An aspartate lies between another aspartate and a leucine in a helical stretch of cyanobacterial PsbP, an accessory protein of the photosystem II oxygen-evolving complex and the target of this antibody Fv. All structures and outcomes here come from computation, with nothing measured.

Target: MAESRGVEWYREWYWRSVPALVAGLVALGLTGCNTLGLSRSPESDEEMGNQYVNSGFRGDSLVSRVKPVRVGLPNGWQAAPEGNLHPSADLEAYNPDQDLFLVVLGESRAAVGPGNLEEQASNYLQILKSGFSGGTANQSRTGVNQVDSFPAVQYEVRGEVAQRPVAYLHTTVEMGEEYYQVVVWTPDDLRMANADAMRSIVQEFSAAQQ

Starting Fv: VH: DVQLQESGPSLVKPSQTLSLTCSVTGDSITNDSWSWIRKFPGNRLEYMGYVSYEGKTYYNPSLKSRISITRDTSKNQYYLDLNSVTTEDTATYYCANLNRGYWGQGTLVTVSA VL: DIVLTQSPATLSVTPGNSVSLSCRASQSIDDSLHWYQQKSHESPRLLIKYSAFPMSGIPSRFRGRGRGTRFRLSINSVETEDFGMYFCQQTYDKPDTFGGGTKLEIK

Here is the predicted structure of the unmutated complex.
């Protein structure tokens, strides 16, 4: 019995990533191997948002239940309800006061096929850009080349998705036999105000202890 | 702690210009976009327009050339001018930062002869 | 302009019961729908952004969902402070527009 009609409501409306941009990231990794812990969207309100590592609020961290990774949550950031940003995300967070959103998506080398970090970052970027209106986006490589001492490739990507100007900071991190997409985004008109926060949250991503 | 406060006349005669000020404290108005919204009797809300962090403006086409939104960054204030008002412009006027969900307390402006 | 139709216009509920408020858009607005609460003599309070993302400090009993043209705000176990007006707003296409509101009142 759920809320009450939660199952029926879900069938007419479905959970999806925030703006269609993140849906493009799903296509490549999921077609490679559907054993990547493709999530099941929580159906009832009770299943969302309360079973992450239950540290205190703000300034705590999120720890993935299936991958050995975490992200620290500095002031203003909080856990997103599971599956609200991306159904396959290993970590999801948002900062509602600054309109900032974060997902982390991990994939094994077996799932994505041959290639090095540079090639994999390029592949992820093509998928991200495929969700942009007209298939075009401004991209620029940043100077970031590591996260938590792991090799990384980071791009700023700007364009329109579903007629909304959006700015992404996309970081591909090579962590052993896994690649992680650490994806932060905000409305483009907040890009300048949020630049430091976007860069900072990426650096809160790290391997989890044990 | 961001706060917004509307100020201006509560009564304006038809055909005159309604002029309101929004005073912002706790943040610089150059850091985000700042909007005007009004609520008519009967609870209908209408988005009027904004001024962006760059100083660019957007106006609801329903207000056409009657509306002007300006700002003074040295005073950390932004303004609404609505020309040629009629009794249909009677409403509670709010200034707001919609992205962050901050609204002023609202000011009722009555347009009456 | 994108028209948002809220239903019901008035919803009477006994505290402790749960409710669901509806907002329907005249065209797809993806997830660009936001929910506000406005109590008598107060400014609107932003509850939920982008259909499903609560603002800081919003009680967990408020849950939003929907995408495209159909959106709902659920309030589980309504409390006496929840009574008031609820509006949806779209930011998908300019001008932004608001729904006509649902009044949540004690039964």
């Amino acid at each position: 019995m759920a809320e009450s009609r939660g199952v029926e409501w879900y069938r007419e409306w479905y959970w999806r990533s925030v703006p269609a941009l993140v849906a493009g990231l799903v296509a490549l990794g999921l077609t490679g191997c559907n054993t990547l812990g493709l999530s099941r969207s929580p159906e009832s309100d009770e299943e969302m948002g309360n079973q992450y590592v239950n540290s205190g609020f703000r300034g705590d961290s999120l720890v993935s239940r299936v991958k050995p990774v975490r992200v620290g949550l500095p002031n203003g950031w909080q856990a997103a309800p599971e599956g609200n940003l991306h159904p396959s995300a290993d970590l999801e967070a948002y900062n509602p006061d600054q309109d900032l959103f974060l997902v982390v998506l991990g994939e094994s080398r077996a799932a994505v096929g041959p290639g090095n970090l540079e090639e994999q970052a390029s592949n992820y970027l093509q998928i991200l850009k495929s969700g942009f209106s007209g298939g075009t986006a401004n991209q620029s490589r940043t100077g970031v080349n590591q996260v938590d001492s792991f090799p990384a490739v980071q791009y700023e990507v700007r364009g329109e998705v579903a007629q909304r100007p959006v700015a992404y900071l996309h970081t591909t991190v090579e962590m052993g036999e896994e690649y992680y997409q650490v994806v932060v985004w905000t409305p483009d008109d907040l890009r300048m105000a949020n630049a430091d926060a976007m860069r900072s949250i990426v650096q809160e991503f790290s391997a989890a202890q044990q | 702690d961001v706060q917004l406060q509307e100020s201006g006349p509560s009564l304006v005669k038809p055909s005159q210009t309604l002029s309101l000020t929004c005073s912002v404290t706790g943040d610089s108005i150059t850091n985000d976009s700042w909007s005007w919204i009004r609520k008519f009797p009967g609870n209908r809300l209408e988005y009027m327009g904004y001024v962006s962090y760059e100083g660019k403006t957007y106006y609801n086409p329903s207000l056409k050339s009657r509306i002007s939104i300006t700002r003074d960054t040295s005073k950390n204030q932004y303004y609404l001018d609505l020309n040629s008002v009629t009794t249909e412009d009677t409403a509670t006027y709010y200034c707001a930062n919609l992205n962050r969900g901050y609204w002023g307390q609202g000011t009722l402006v009555t347009v009456s002869a | 302009d994108i028209v948002l139709t809220q239903s019901p216009a008035t919803l009477s509920v006994t505290p402790g019961n749960s409710v669901s408020l509806s907002c329907r858009a005249s065209q797809s607005i993806d997830d660009s729908l936001h929910w506000y609460q406005q109590k008598s003599h107060e400014s609107p309070r932003l509850l939920i952004k982008y259909s499903a993302f609560p603002m800081s400090g919003i009680p967990s009993r408020f849950r939003g969902r929907g995408r495209g043209t159909r959106f709902r705000l659920s309030i589980n176990s309504v409390e006496t402070e929840d009574f008031g007006m609820y509006f949806c707003q779209q930011t998908y296409d300019k001008p932004d527009t608001f729904g006509g509101g649902t009044k949540l009142e004690i039964k």

H: and L: mark heavy- and light-chain residues, numbered sequentially along each chain. Unprefixed residues are the target's. The starting Fv, which has no reliable docked position, is the first working design.

## Variant 1

Mutating L:aspartate 30 to leucine, L:tyrosine 50 to proline, L:phenylalanine 53 to lysine and L:tyrosine 92 to asparagine is a predicted loss for binding. Neither design docks convincingly, so contacts offer no explanation.

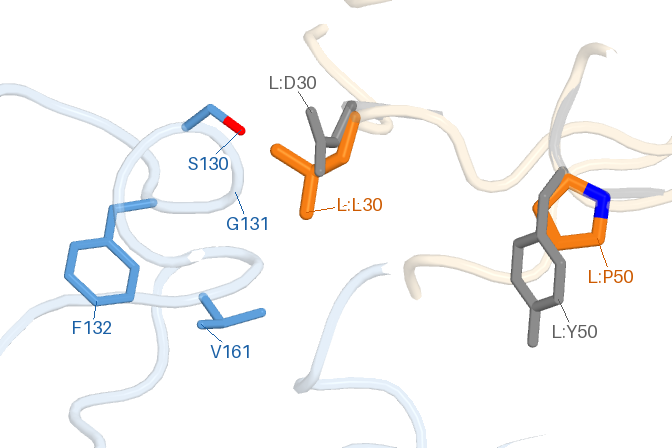
L:Leu30 and L:Pro50 (orange) with the overlaid old side chains (gray), near target Phe132 and Val161 (blue). These views use one predicted model apiece and draw its polar contacts as dashes; some don't hold up in repeat predictions, and the text doesn't count them.

## Variant 2

Changing H:asparagine 99 to arginine, L:serine 32 to aspartate, L:phenylalanine 53 to methionine and L:tyrosine 92 to phenylalanine would probably improve binding. A defined pose appears. H:Arg99 in CDR-H3 forms a salt bridge with Asp189 and lies against Leu190, while L:Asp32 in CDR-L1 pairs with Arg164. L:Met53 rests on Tyr94, and L:Phe92 grazes Arg164. Complementary charges plausibly orient the Fv. This becomes the working design.

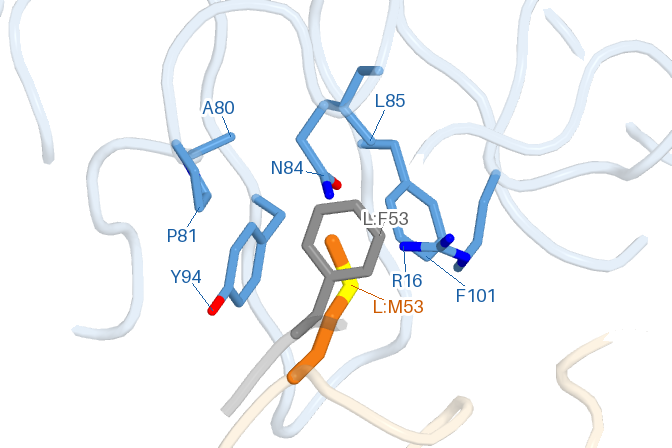
L:phenylalanine 53 to methionine, near Tyr94 and Phe101.

## Variant 3

H:arginine 100 to lysine, L:aspartate 32 to tyrosine, L:methionine 53 to glutamine and L:phenylalanine 92 to methionine: a much worse binder, by prediction. Docking becomes uncertain. H:Arg100 and L:Phe92 made only glancing contacts, so the likelier costs are the lost charge opposite Arg164 and a polar amide facing Tyr94.

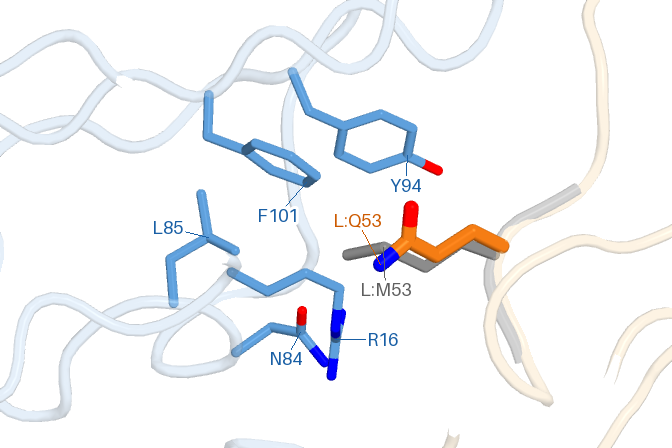
L:methionine 53 to glutamine, overlaid near Tyr94 and Phe101.

## Variant 4

Mutating L:aspartate 30 to phenylalanine, L:tyrosine 50 to methionine and L:methionine 53 to isoleucine is a large predicted loss, leaving no dependable pose. L:Asp30 had no stable partner, but L:Tyr50 in CDR-L2 packed against Arg16 and Asp99 and hydrogen-bonded to the latter. Methionine cannot supply that bond.

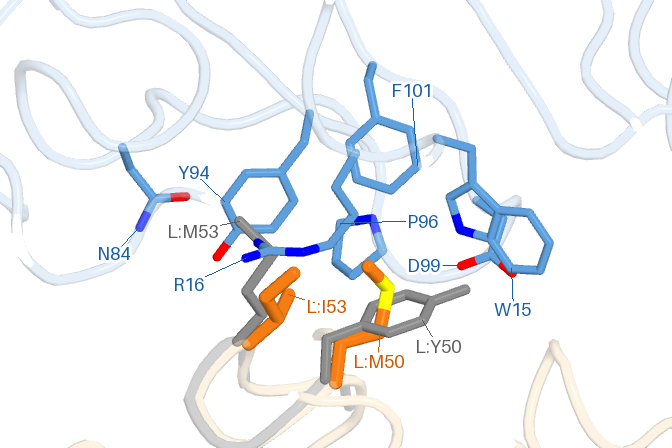
L:Met50 and L:Ile53, overlaid near Arg16, Tyr94 and Asp99.

## Variant 5

With L:aspartate 31 to glycine, L:tyrosine 50 to aspartate and L:serine 56 to proline, binding would probably be severely compromised. The pose is lost. Glycine removes salt bridges to Arg11 and Arg16, and L:Asp50 would face the like-charged Asp99. L:Ser56 had only skimmed the target.

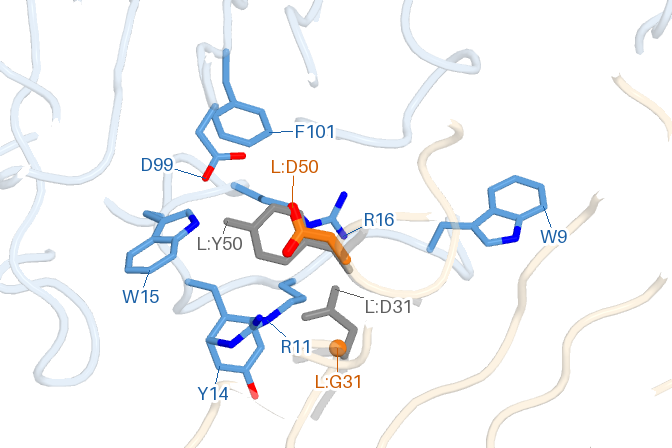
L:Asp50 and L:Gly31, overlaid near Arg11, Arg16 and Asp99.

## Variant 6

H:arginine 100 to tyrosine, L:tyrosine 50 to tryptophan and L:methionine 53 to tyrosine: a far worse binder in the model, with no settled position. The larger CDR-L2 rings may crowd Tyr94 and Asp99, and tryptophan lacks the hydroxyl suited to Asp99.

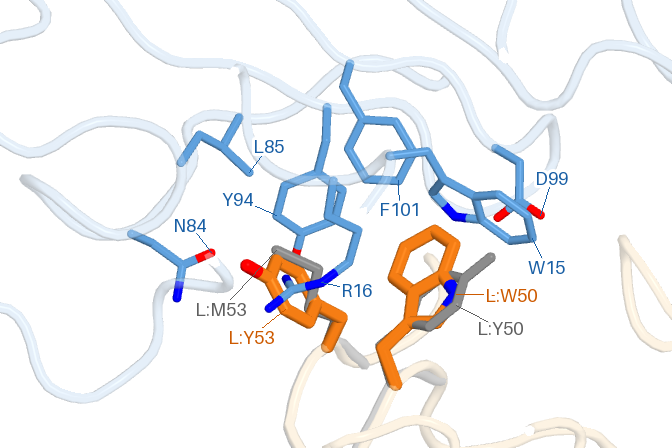
L:Tyr53 and L:Trp50, overlaid near Tyr94 and Asp99.

## Variant 7

Mutating H:tyrosine 53 to histidine, H:arginine 99 to asparagine and L:tyrosine 50 to asparagine is a large computed loss. The original residues contacted Asp189 (heavy chain) and Asp99 (light chain). Short, neutral asparagine cannot replace the Asp189 salt bridge, which may help explain why docking fails.

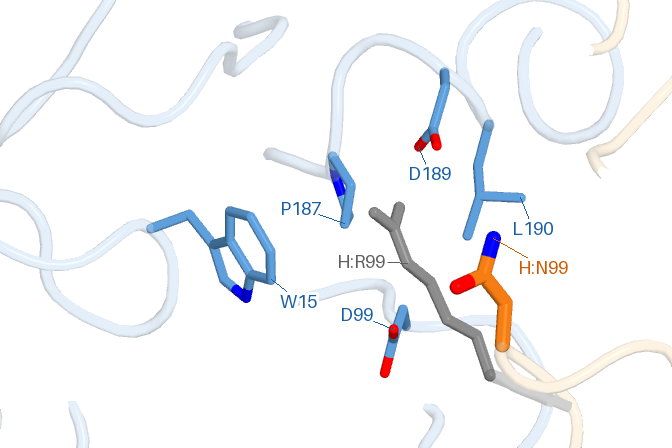
H:arginine 99 to asparagine, overlaid near Asp189 and Leu190.

## Variant 8

If L:aspartate 31 became phenylalanine, L:lysine 49 arginine and L:methionine 53 isoleucine, binding would probably suffer greatly. No clear pose remains. Framework L:Lys49 bonded to Asp99 and the Pro96 backbone; arginine keeps the charge but perhaps not the fit. Losing L:Asp31's salt bridges or L:Met53's packing could equally be responsible.

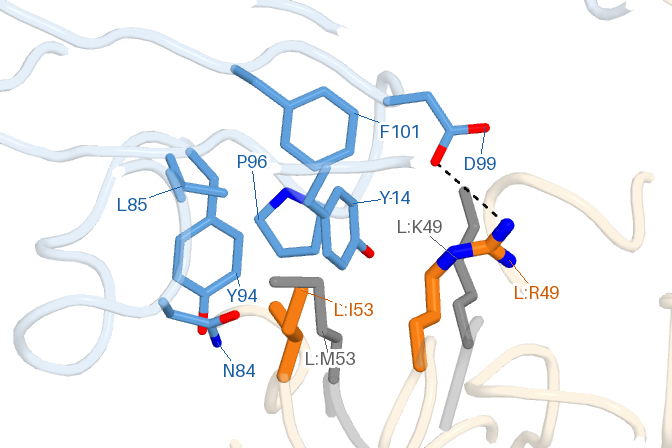
L:Ile53 and L:Arg49, near Tyr94, Pro96 and Asp99.

## Variant 9

H:asparagine 31 to glutamate, H:arginine 99 to threonine, L:aspartate 31 to asparagine and L:serine 51 to alanine: a much poorer predicted binder, without a credible pose. The charges that paired with Asp189, Arg11 and Arg16 disappear, and glutamate replaces a residue that packed against Ala193, near the acidic patch.

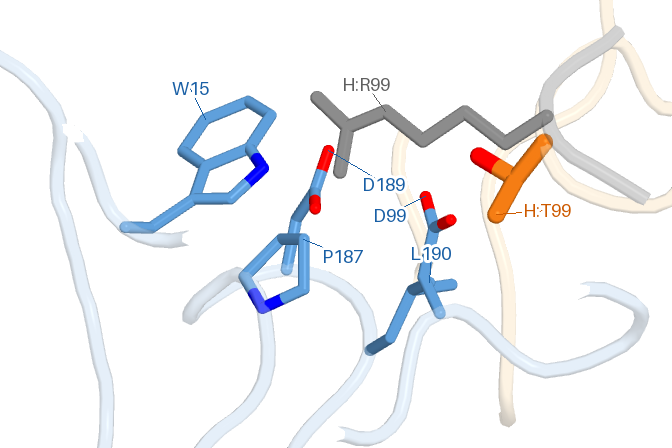
H:arginine 99 to threonine, overlaid near Asp99 and Asp189.

## Variant 10

Mutating H:asparagine 31 to leucine, H:aspartate 32 to glycine, H:serine 33 to threonine and H:arginine 100 to leucine is a predicted gain. The pose shifts. In CDR-H1, H:Leu31 extends the Ala193 contact to Met192, H:Gly32 bonds backbone to backbone with Asp189, and the previously idle position 33 now hydrogen-bonds to Asp189. H:Leu100 packs against Gln98 and Leu190, where arginine only brushed Asp97 and Gln98. Nonpolar cover and removal of an acid near Asp189 may both help. All four mutations carry forward.

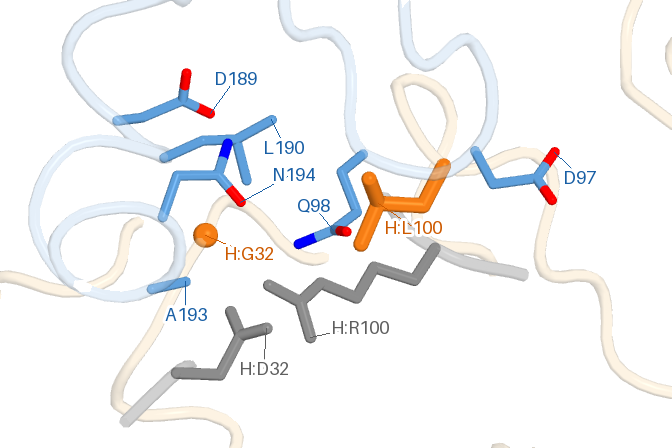
H:Leu100 and H:Gly32, near Gln98, Asp189 and Leu190.

## Variant 11

Changing H:threonine 30 to serine, H:tyrosine 53 to alanine, L:tyrosine 50 to tryptophan and L:serine 51 to arginine would probably compromise binding badly. Docking is again unresolved. H:Thr30 and L:Ser51 had no lasting contacts, which points toward the tyrosines: H:Tyr53 covered Asp189, and L:Tyr50 engaged Asp99 and Phe101.

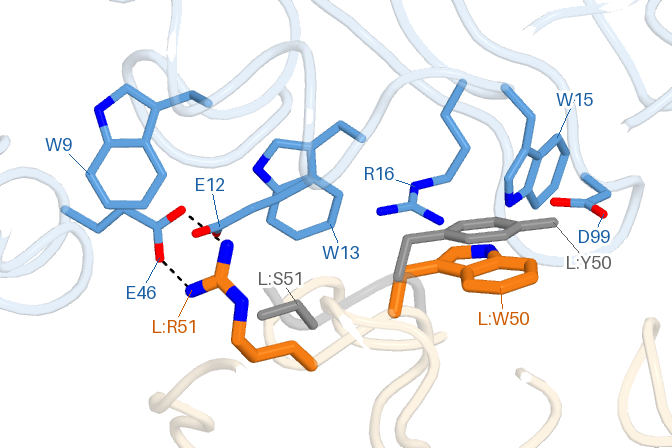
L:Trp50 and L:Arg51, near Trp15, Arg16 and Asp99.

## Variant 12

H:arginine 99 to tryptophan, H:leucine 100 to arginine, L:aspartate 31 to asparagine and L:aspartate 32 to tyrosine: a far weaker binder, as modelled, with no trustworthy pose. H:Arg99 by now bridged both Asp99 and Asp189, and L:Asp32 held Arg164. Neutral rings can replace neither pairing, and the leucine packing on Leu190 goes too.

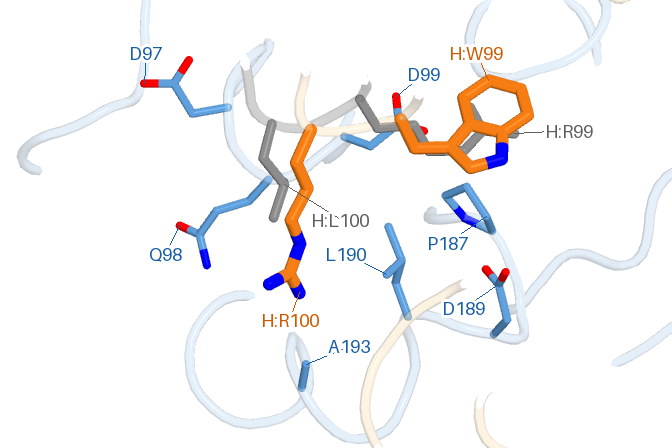
H:Trp99 and H:Arg100, near Asp99, Asp189 and Leu190.

## Variant 13

Mutating H:lysine 56 to serine, L:aspartate 31 to phenylalanine, L:threonine 91 to glycine and L:aspartate 96 to tyrosine is a computed gain. None of the old residues had a steady contact, L:Asp31 having already lost its arginine partners. In a shifted pose, L:Phe31 meets Ser17 and Val18, the L:Gly91 backbone bonds to Arg164, and L:Met55 reaches Asp97. H:Ser56 and L:Tyr96 remain unengaged. L:Phe31 also featured in variant 8, so its value may depend on context. This set is retained.

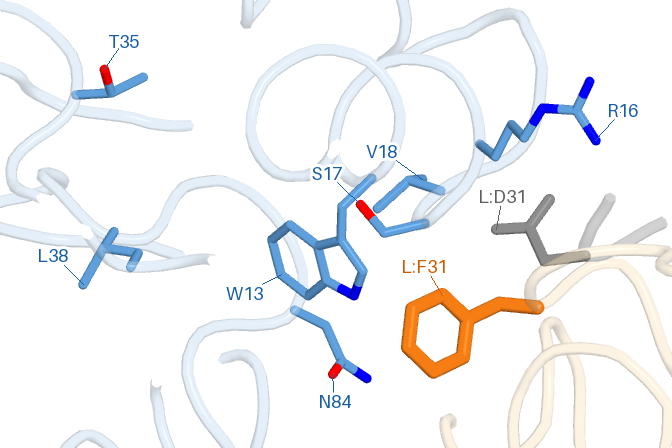
L:aspartate 31 to phenylalanine, near Ser17 and Val18.

## Variant 14

With H:serine 52 to aspartate, H:glycine 101 to alanine and L:aspartate 93 to proline, binding would probably improve. No new side chain holds a contact, and L:Asp93's faint touch on Arg164 vanishes, so the effect seems indirect, perhaps through loop shape. As the pose moves, L:Lys49 gains packing with Asp99, L:Met53 with Pro96 and L:Phe92 with Gln163. Hydrogen bonds from H:Gly32 to Asp189 and H:Tyr53 to Asp188 lapse, as does L:Phe31's contact with Ser17. This becomes the working design.

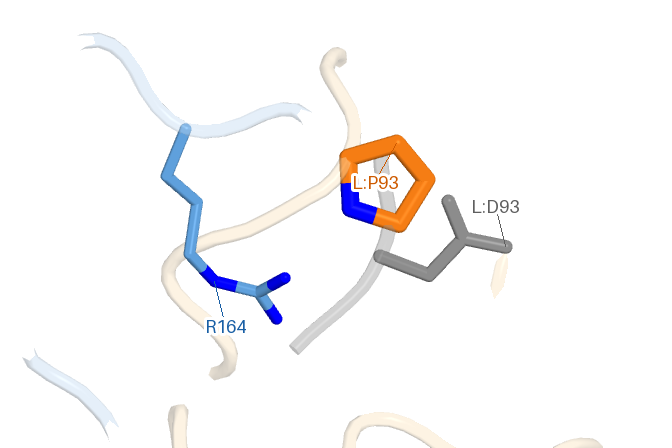
L:aspartate 93 to proline, beside Arg164.

## Variant 15

H:threonine 33 to tyrosine, L:phenylalanine 31 to tyrosine, L:aspartate 32 to isoleucine and L:tyrosine 50 to histidine: a much worse predicted binder that no longer docks reliably. L:Phe31 was marginal, but the other three residues bonded to Asp189, Arg164 and Asp99, respectively, and any of those losses could matter.

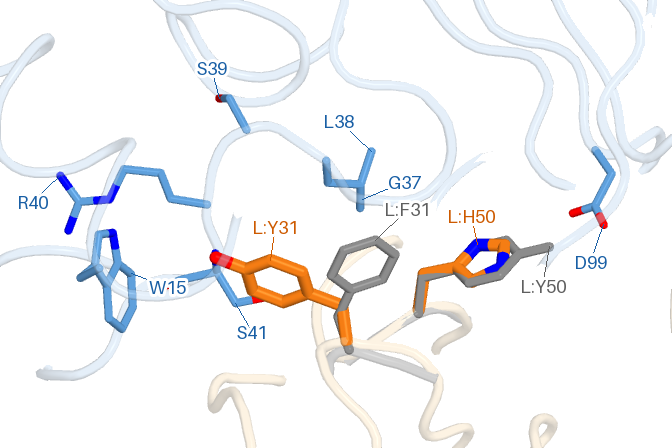
L:His50 and L:Tyr31, overlaid near Leu38 and Asp99.

## Variant 16

Mutating H:leucine 31 to tryptophan, L:methionine 53 to leucine and L:phenylalanine 92 to serine is a predicted loss. H:Trp31 still covers Met192 and Ala193. L:Leu53 keeps Tyr94 and Phe101 but trades Pro96 for Pro81 and Asn84, and L:Ser92 hydrogen-bonds to Arg164 where phenylalanine packed against it and Gln163. The shifted heavy chain gains bonds to Asp188 and Asp189, while L:Lys49 loses packing on Asp99 and L:Met55 and L:Ser56 lose contacts with Asp97. The light-chain losses apparently outweigh the added bonds.

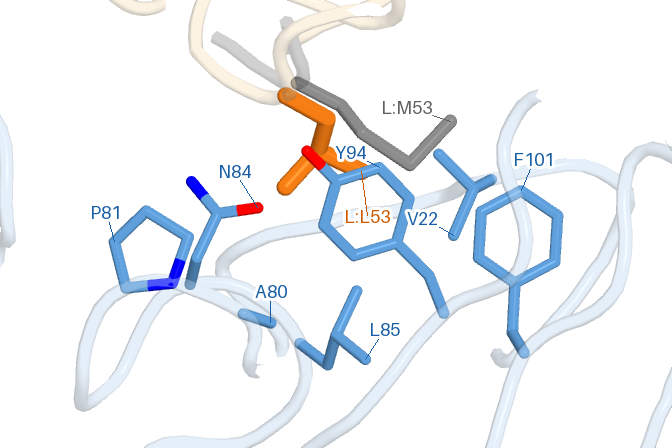
L:methionine 53 to leucine, near Pro81, Asn84, Tyr94 and Phe101.

## What the target favors

Variant 14 is the best design, combining the mutations of variants 2, 10, 13 and 14. It has a confidently modelled interface and is predicted to bind far better than the start.

Final Fv: VH: DVQLQESGPSLVKPSQTLSLTCSVTGDSITLGTWSWIRKFPGNRLEYMGYVDYEGSTYYNPSLKSRISITRDTSKNQYYLDLNSVTTEDTATYYCANLRLAYWGQGTLVTVSA VL: DIVLTQSPATLSVTPGNSVSLSCRASQSIDFDLHWYQQKSHESPRLLIKYSAMPMSGIPSRFRGRGRGTRFRLSINSVETEDFGMYFCQQGFPKPYTFGGGTKLEIK

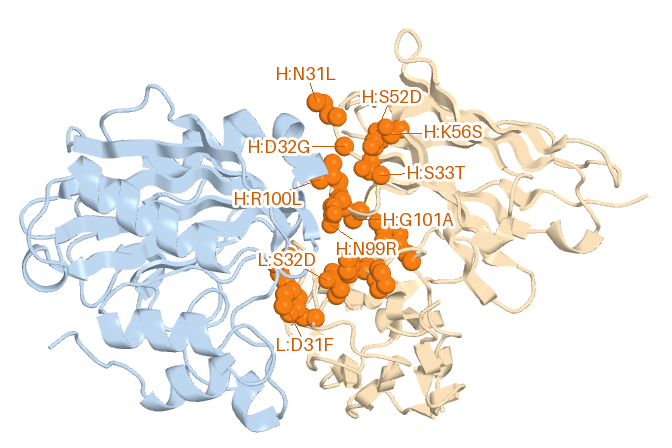
The final complex, with the target pale blue, the Fv pale orange and mutated side chains as orange spheres.

The predictions favor complementary charges: H:Arg99 between Asp99 and Asp189, L:Lys49 at Asp99, and L:Asp32 opposite Arg164. Hydroxyl-bearing residues add hydrogen bonds, H:Thr33 to Asp189, L:Tyr50 to Asp99 and L:Ser56 to Asp97. Nonpolar packing surrounds them, with H:Leu31, H:Tyr53 and H:Leu100 along the Asp189 to Ala193 stretch, flexible L:Met53 across Tyr94, Pro96 and Phe101, and L:Phe92 against Gln163 and Arg164.

The predictions disfavor neutralizing H:Arg99 or L:Asp32, replacing L:Tyr50, even with another aromatic residue, and exchanging L:Met53 for branched, polar or bulkier side chains. Every mutation was tested in company, so these preferences remain inferences from groups of changes.